# Antibody substitutions along a helical face of a TIM barrel protein

The binder covered a mostly helical surface of a xylose isomerase-like TIM barrel domain-containing protein from Gammaproteobacteria. Acidic and basic side chains shared this surface with a small hydrophobic patch, and loops lined its edges. The binder was an antibody Fv, whose residues carry a VH or VL label here, while unlabelled residues in contact descriptions belong to the target. Numbering runs sequentially along each chain. All structures and binding changes came from computational modelling, and none was measured.

Target sequence: MPEPHRRLDQSRPGRYPRRGRGDREYGGPGHQPGWRFEHLAEIIEQVDDKSRVGVCIDTCHAFAAGYDLRTPEACTATLDEFGKVVGFDYLRGMHLNDAKSEFASRVDRHHSLGRGNIGLDAFTTIMRDPRIDEIPLVLETIEPEIWAEEIAWLRAQAANE

Starting design, the first baseline: VH: QVQLQESGPGLVKPSETLSLTCTVSGYSSSSVYFDGWIRQPPGKGLEWIGSIYNRRRTYYNPSLKTRVTISVDTSKNQFSLKLSSVTAADTAVYYCARDGYVSRRKGRRRIDAFAIWGQGTMVTVSS VL: QSALTQPPSASGSPGQSVTISCTGTSSDIGFHNRVSWYQQHPGKAPKLMIYEVSYRPSGVPDRFSGSKSGNTASLTVSGLQAEDEADYYCSSLGLQGRDVFGGGTKLTVL

Backbone model:
Amino acid sequence: MPEPHRRLDQSRPGRYPRRGRGDREYGGPGHQPGWRFEHLAEIIEQVDDKSRVGVCIDTCHAFAAGYDLRTPEACTATLDEFGKVVGFDYLRGMHLNDAKSEFASRVDRHHSLGRGNIGLDAFTTIMRDPRIDEIPLVLETIEPEIWAEEIAWLRAQAANE
Amino acid sequence: QVQLQESGPGLVKPSETLSLTCTVSGYSSSSVYFDGWIRQPPGKGLEWIGSIYNRRRTYYNPSLKTRVTISVDTSKNQFSLKLSSVTAADTAVYYCARDGYVSRRKGRRRIDAFAIWGQGTMVTVSS
Amino acid sequence: QSALTQPPSASGSPGQSVTISCTGTSSDIGFHNRVSWYQQHPGKAPKLMIYEVSYRPSGVPDRFSGSKSGNTASLTVSGLQAEDEADYYCSSLGLQGRDVFGGGTKLTVL
């Protein structure tokens, strides 16, 4: 059976914005682990029509690239740095993956939520951040038999706001 | 509530380095800060010099980037400005400032605007 | 160096409304909402009046309002009072953490 990308509906009230045809996204799946937010900003600066470009942040890729997520404070600092360097107006989606790989390892290996080196506090923090409201959140975790549990848990974190 | 206070020499000689410190006092439970330096020449407008995010990442006005350094001393709850090779054009009131917060149901959200300002300190560049 | 254009002056009589404009590019103003307004009385530090285009910090009267259309942000001061006489600066937070201030507008209450 094909393994679909899991698309988590936002647990908080709101609508996901639709992307127009021809929009360009950077920082999506396959993003190199050694990247920095400044690199995304540099790409966006080169685009004439800013309304047609956006970024997607994968938690495992960011962790491997050296953005700490392992505590609520570290996760908030990483999101705040993204907001300062790029800005949430450019954020079009997030991929929520834990990591088998180590912090700043530059190795992109996904794990199920709470079973990797990032831990659950990151995902609670993300689900409760209003700046991420209205964007698609997608799981690419590696254990299909627990995807329903992962989605239910994420929705519960948002509801406890 | 957070308070900011600039300190440093009010007179600096041309070609030397202007060095200022912003001391932070009051409420300090947050571990994430976005702090900046802004200057205002006499009778003129505000000019952003640079900012420091989360005590590690710096962002500088491109027009000043080659001469400016912003740093943090977390043990003293201070952040500092160094501006090298100064001229009379660097005569200004220098302000330190910090991003604000707004209340949420379960806490506070940082905003991308300077809500907390020091009172400013005049620095004159003269022989 | 200012990338944001403001009129150098504006004026109104007590009780009237005045609007101050701030024009930039799509990357400064048009695309994003990281636009702020500051009030500065002579000899004082700036005070944040508006953030994110239209929101007021606690303690700022609702006669101060903000909006934008296209690449122009606007600050409207209604019900002018003598204490509103001050300099007003817009600002924008761009990519790579770069803040930019407008050149400032001196508001006179006649």

## CDR-H2 and the acidic helix faces

Trial 1 made VH Y53->R. The tyrosine lay against A77, D80 and E81 and hydrogen-bonded to the A77 backbone. Predicted affinity decreased sharply, and the variant could not be placed reliably on the target. Although the nearby acids might seem to invite arginine, the site probably needed a flat ring more than a positive charge.

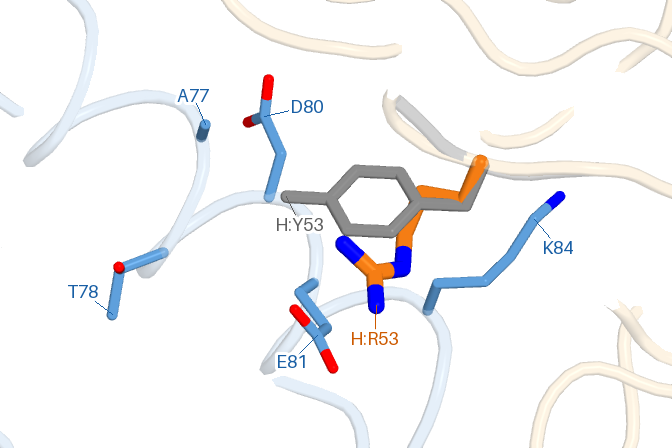
VH Y53->R laid onto the baseline pose near A77, D80, E81 and K84, with the old side chain gray, the new one orange and target residues blue. These views use one predicted model apiece and draw its polar contacts as dashes; the text goes by what most predictions agree on, which may be fewer bonds.

Trial 2 tested VH R57->K, where arginine formed a salt bridge with E38, touched E81 and sat near the like-charged R36. The substitution was predicted to be harmless but brought no gain. Lysine lost the E81 contact while keeping both charge interactions, so it seemed a near equivalent.

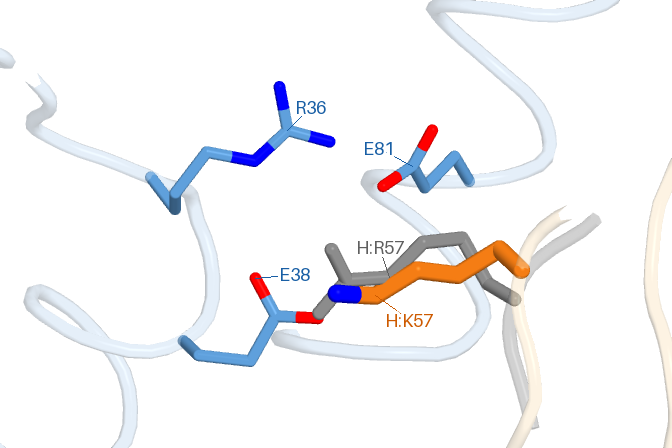
VH R57->K beside target R36, E38 and E81.

In trial 3, VH Y53->F removed the hydroxyl from the ring that rested on A77, D80 and E81. Predicted affinity increased, and this became the baseline. Phenylalanine stayed against D80 and E81 but gave up A77, while VH Y59 gained a hydrogen bond and contact with E38. The hydroxyl was apparently dispensable, and its removal may have let the loop settle more favorably.

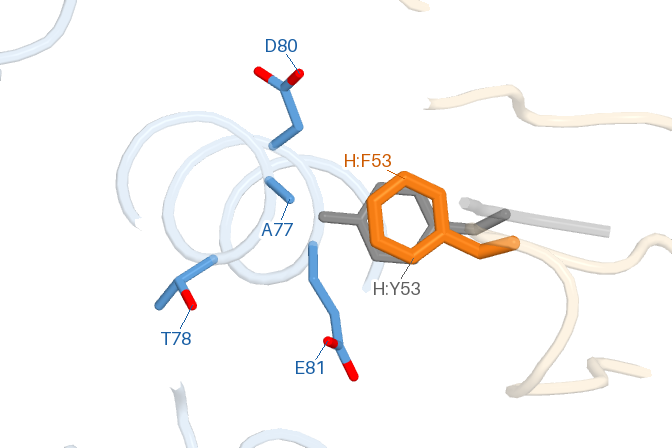
VH Y53->F with target A77, T78, D80 and E81.

## The CDR3 loops

Trial 4 combined VH G107->R with VL L95->N. The glycine had no lasting target contact, whereas the leucine nestled among A41, I44, E45, V86 and Y90. The pair was predicted to be very harmful. The new arginine reached P130, hydrogen-bonded to the R128 backbone and paired with E161, but asparagine only grazed the leucine's patch, and VL R34 lost a hydrogen bond to the V86 backbone. Lost hydrophobic packing was a plausible cause, although neither substitution was tested alone.

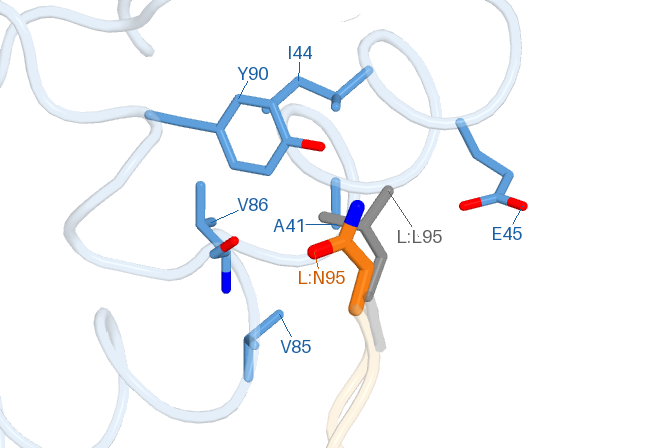
VL L95->N among target A41, I44, E45, V85, V86 and Y90.

Trial 5 introduced VL G97->A at a residue whose backbone hydrogen-bonded to that of K84. The added methyl group was predicted to be helpful, and it joined VH F53 in the baseline. Alanine kept the bond and also touched K84, while VL R34 gained a hydrogen bond to the K84 backbone and VL Q96 lost contact with A41. The methyl probably filled a small gap and may have stiffened the loop.

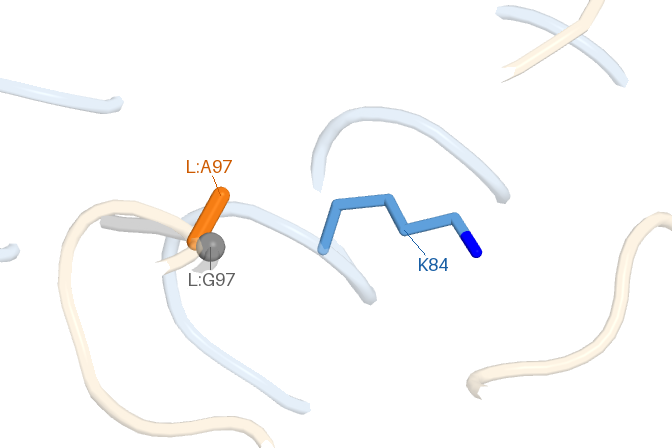
VL G97->A next to target K84.

## The VH contacts from E38 to R128

Trial 6 made VH Y59->N, replacing a tyrosine that hydrogen-bonded to E38 and leaned on both E38 and V85. A large decrease in predicted affinity followed. Asparagine hardly reached E38 and left V85 altogether. Though still able to form hydrogen bonds, it was probably too short to do either of the tyrosine's jobs.

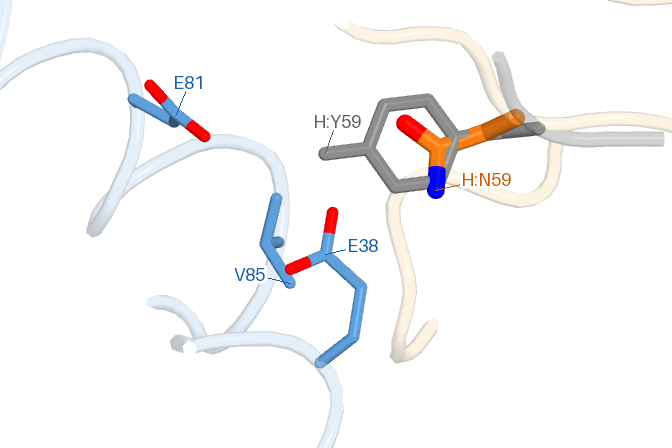
VH Y59->N with target E38, E81 and V85.

In trial 7, VH F34->R changed a ring that rested against K84. This was predicted to be severely harmful, and no dependable bound arrangement emerged. Arginine would have put a positive charge beside the lysine and removed a nonpolar surface from it, either of which could have disrupted the site.

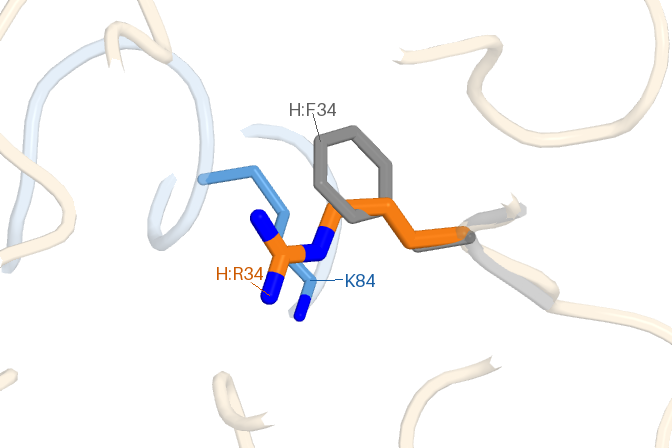
VH F34->R laid onto the baseline pose beside target K84.

Trial 8 moved to CDR-H3 with VH K106->N. The lysine touched R128 and hydrogen-bonded to N160. Predicted affinity was essentially unchanged, so the baseline stood. Asparagine lost the hydrogen bond and only brushed R128, suggesting that these peripheral contacts contributed little.

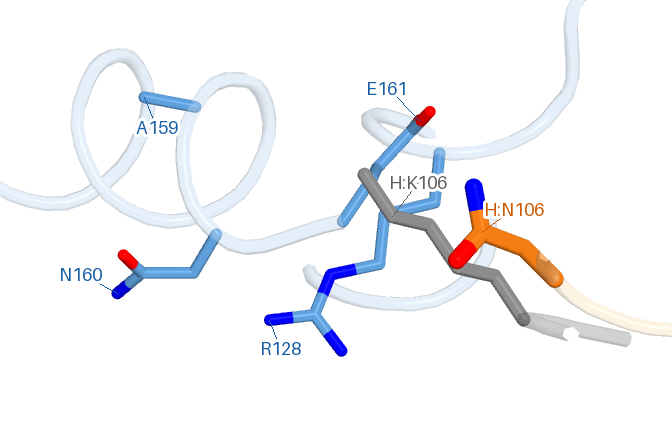
VH K106->N near target R128, A159, N160 and E161.

Trial 9 put a hydrophobic residue at the same R128 and N160 contact, with VH K106->I. It too was predicted to be harmless, and was not kept. Isoleucine lay against R128 without bonding to N160. With charged, polar and nonpolar residues faring alike, the position appeared permissive.

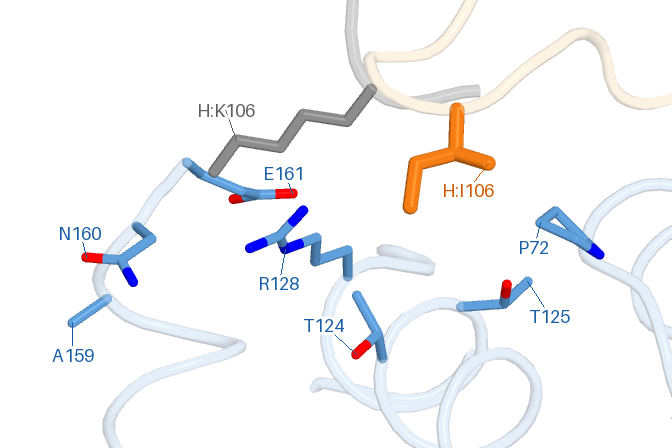
VH K106->I with nearby target residues including T124, R128, N160 and E161.

Trial 10 paired VH F34->Y with VH D112->F. Both original residues met K84, the phenylalanine through its ring and the aspartate through a salt bridge. Together the substitutions decreased predicted affinity. Tyrosine still touched K84, and the new phenylalanine contacted G83 and K84, but the salt bridge was gone. So were the VH F53 contact and the VH I111 backbone hydrogen bond with K84. Losing a charge partner for the lysine was a likely cost, though the added hydroxyl could also have contributed.

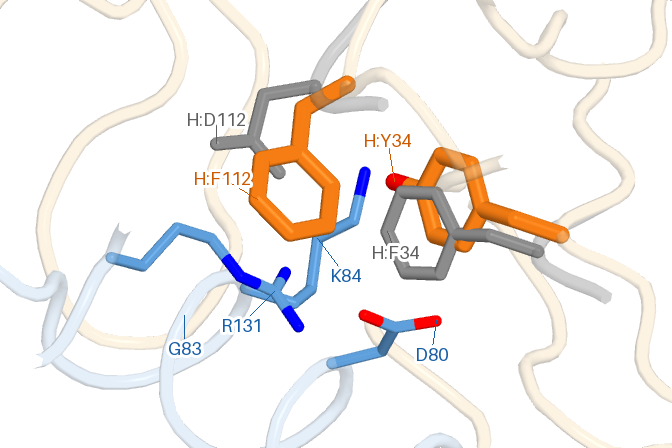
VH F34->Y and VH D112->F around target D80, G83, K84 and R131.

Trial 11 tested VH R57->L. In the current baseline, this arginine lay against the like-charged R36. Predicted affinity held steady, and arginine was retained. Leucine touched E81 instead, and VH R110 gained a salt bridge with D80, while VH Y59 lost its hold on E38 and VH F53 its contact with K84. These changes may have offset one another. Given the lysine result as well, a positive charge here seemed optional.

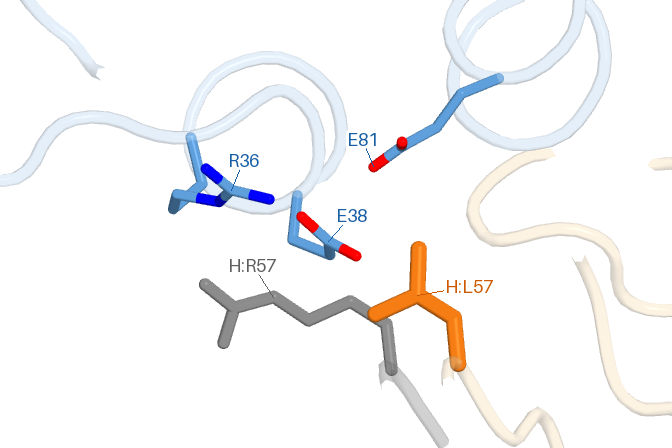
VH R57->L beside target R36, E38 and E81.

## CDR-L3, CDR-H3 and CDR-L1

Trial 12 made VL Q96->R. The glutamine touched and hydrogen-bonded to E45, and its backbone bonded to that of V85. The substitution was predicted to be harmless, without advancing the baseline. Arginine preserved the backbone bond and formed salt bridges with E42 and E45, and VH K106 gained one with D133. However, VL R98 lost its own bridge to E45, so the new arginine may largely have taken over a neighbor's role.

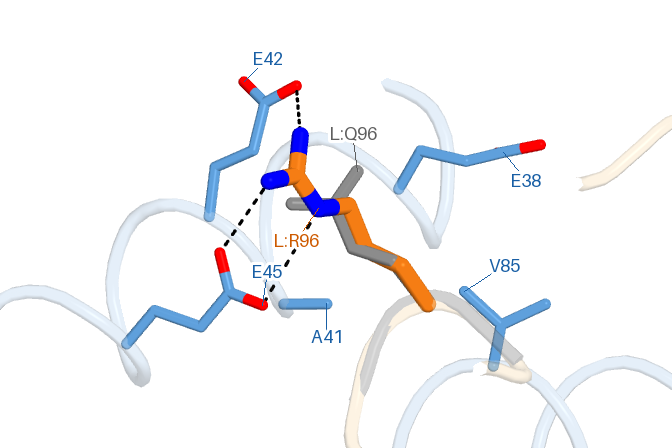
VL Q96->R with target E38, A41, E42, E45 and V85.

In trial 13, VH D112->E lengthened the acid that paired with K84. Predicted affinity stayed about level, and aspartate remained in the baseline. Glutamate kept the salt bridge and also lay against the lysine, while VH R110 paired with D80. The site apparently accommodated either length of acidic side chain.

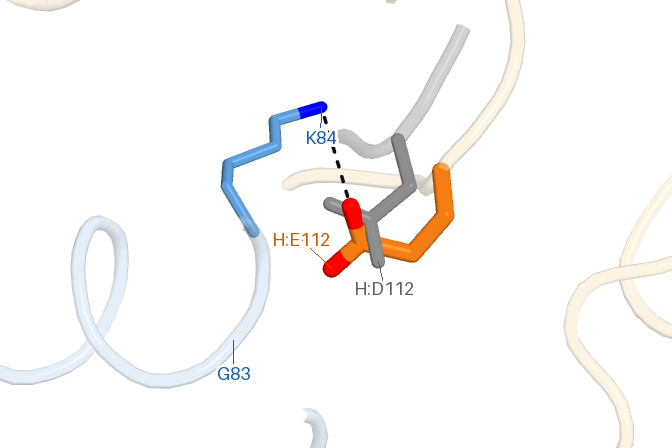
VH D112->E next to target G83 and K84.

Trial 14 combined VH R109->Y with VL F31->L. The arginine sat against the like-charged R131, and the phenylalanine touched K50, S51, D89 and Y90. Predicted affinity increased, and both substitutions entered the baseline. Tyrosine spread across T76, D129, P130 and R131, and VH R104 gained contact with P130, whereas leucine kept only K50 and S51. Exchanging charge repulsion for broad ring contact could explain the gain, but the two effects were not separated.

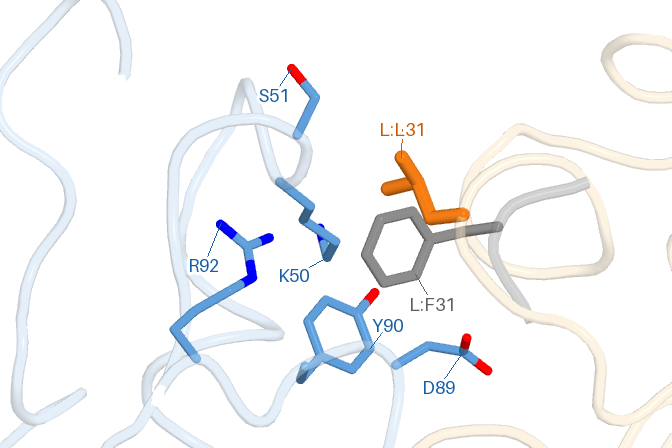
VL F31->L near target K50, S51, D89, Y90 and R92.

Trial 15 tested VH S103->D, at a CDR-H3 serine with no persistent target contact. It was predicted to be very harmful, and the model found no convincing placement for the variant. Direct contacts did not explain this, although an altered loop shape was one possibility.

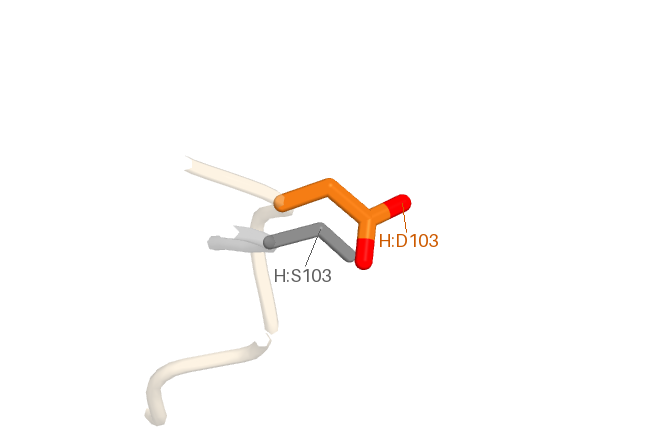
VH S103->D laid onto the baseline pose, with no target residue close enough to be drawn.

## The resulting interface

The best design was the baseline from trial 14, carrying VH Y53->F, VH R109->Y, VL F31->L and VL G97->A. Its predicted affinity was far higher than that of the starting design, and its interface was modelled with confidence.

Final design: VH: QVQLQESGPGLVKPSETLSLTCTVSGYSSSSVYFDGWIRQPPGKGLEWIGSIFNRRRTYYNPSLKTRVTISVDTSKNQFSLKLSSVTAADTAVYYCARDGYVSRRKGRYRIDAFAIWGQGTMVTVSS VL: QSALTQPPSASGSPGQSVTISCTGTSSDIGLHNRVSWYQQHPGKAPKLMIYEVSYRPSGVPDRFSGSKSGNTASLTVSGLQAEDEADYYCSSLGLQARDVFGGGTKLTVL

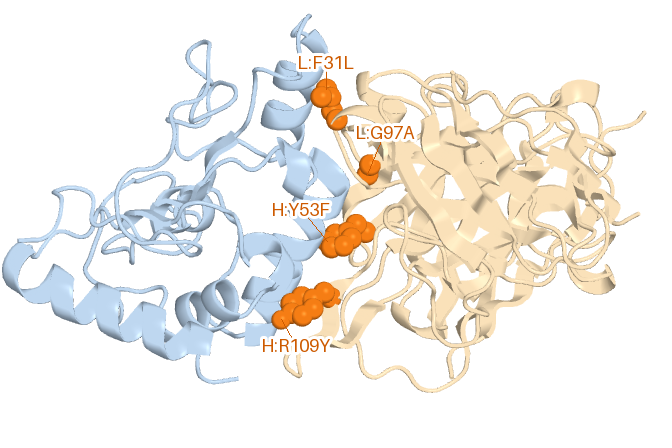
The whole final complex, with the target pale blue, the binder pale orange and side chains that differ from the start as orange spheres.

The predictions favored a binder that surrounded target K84. That meant aromatic rings at VH 34 and VH 53, acids at VH 99 and VH 112, and a small methyl at VL 97, supported by backbone hydrogen bonds. VH 53 did best as phenylalanine against D80 and E81, and VH 59 as a tyrosine spanning E38 and V85. On evidence from paired substitutions, the predictions also favored leucine at VL 95 in the I44, V86 and Y90 patch, and tyrosine at VH 109 over P130 and R131 together with leucine at VL 31.

VH 57 and VH 106 tolerated varied side chains, and extra salt bridges from VL 96 brought no predicted gain. The substitutions to avoid were arginine at VH 34 or VH 53, asparagine at VH 59 and aspartate at VH 103, and probably also a small polar residue at VL 95 or removal of the acid at VH 112.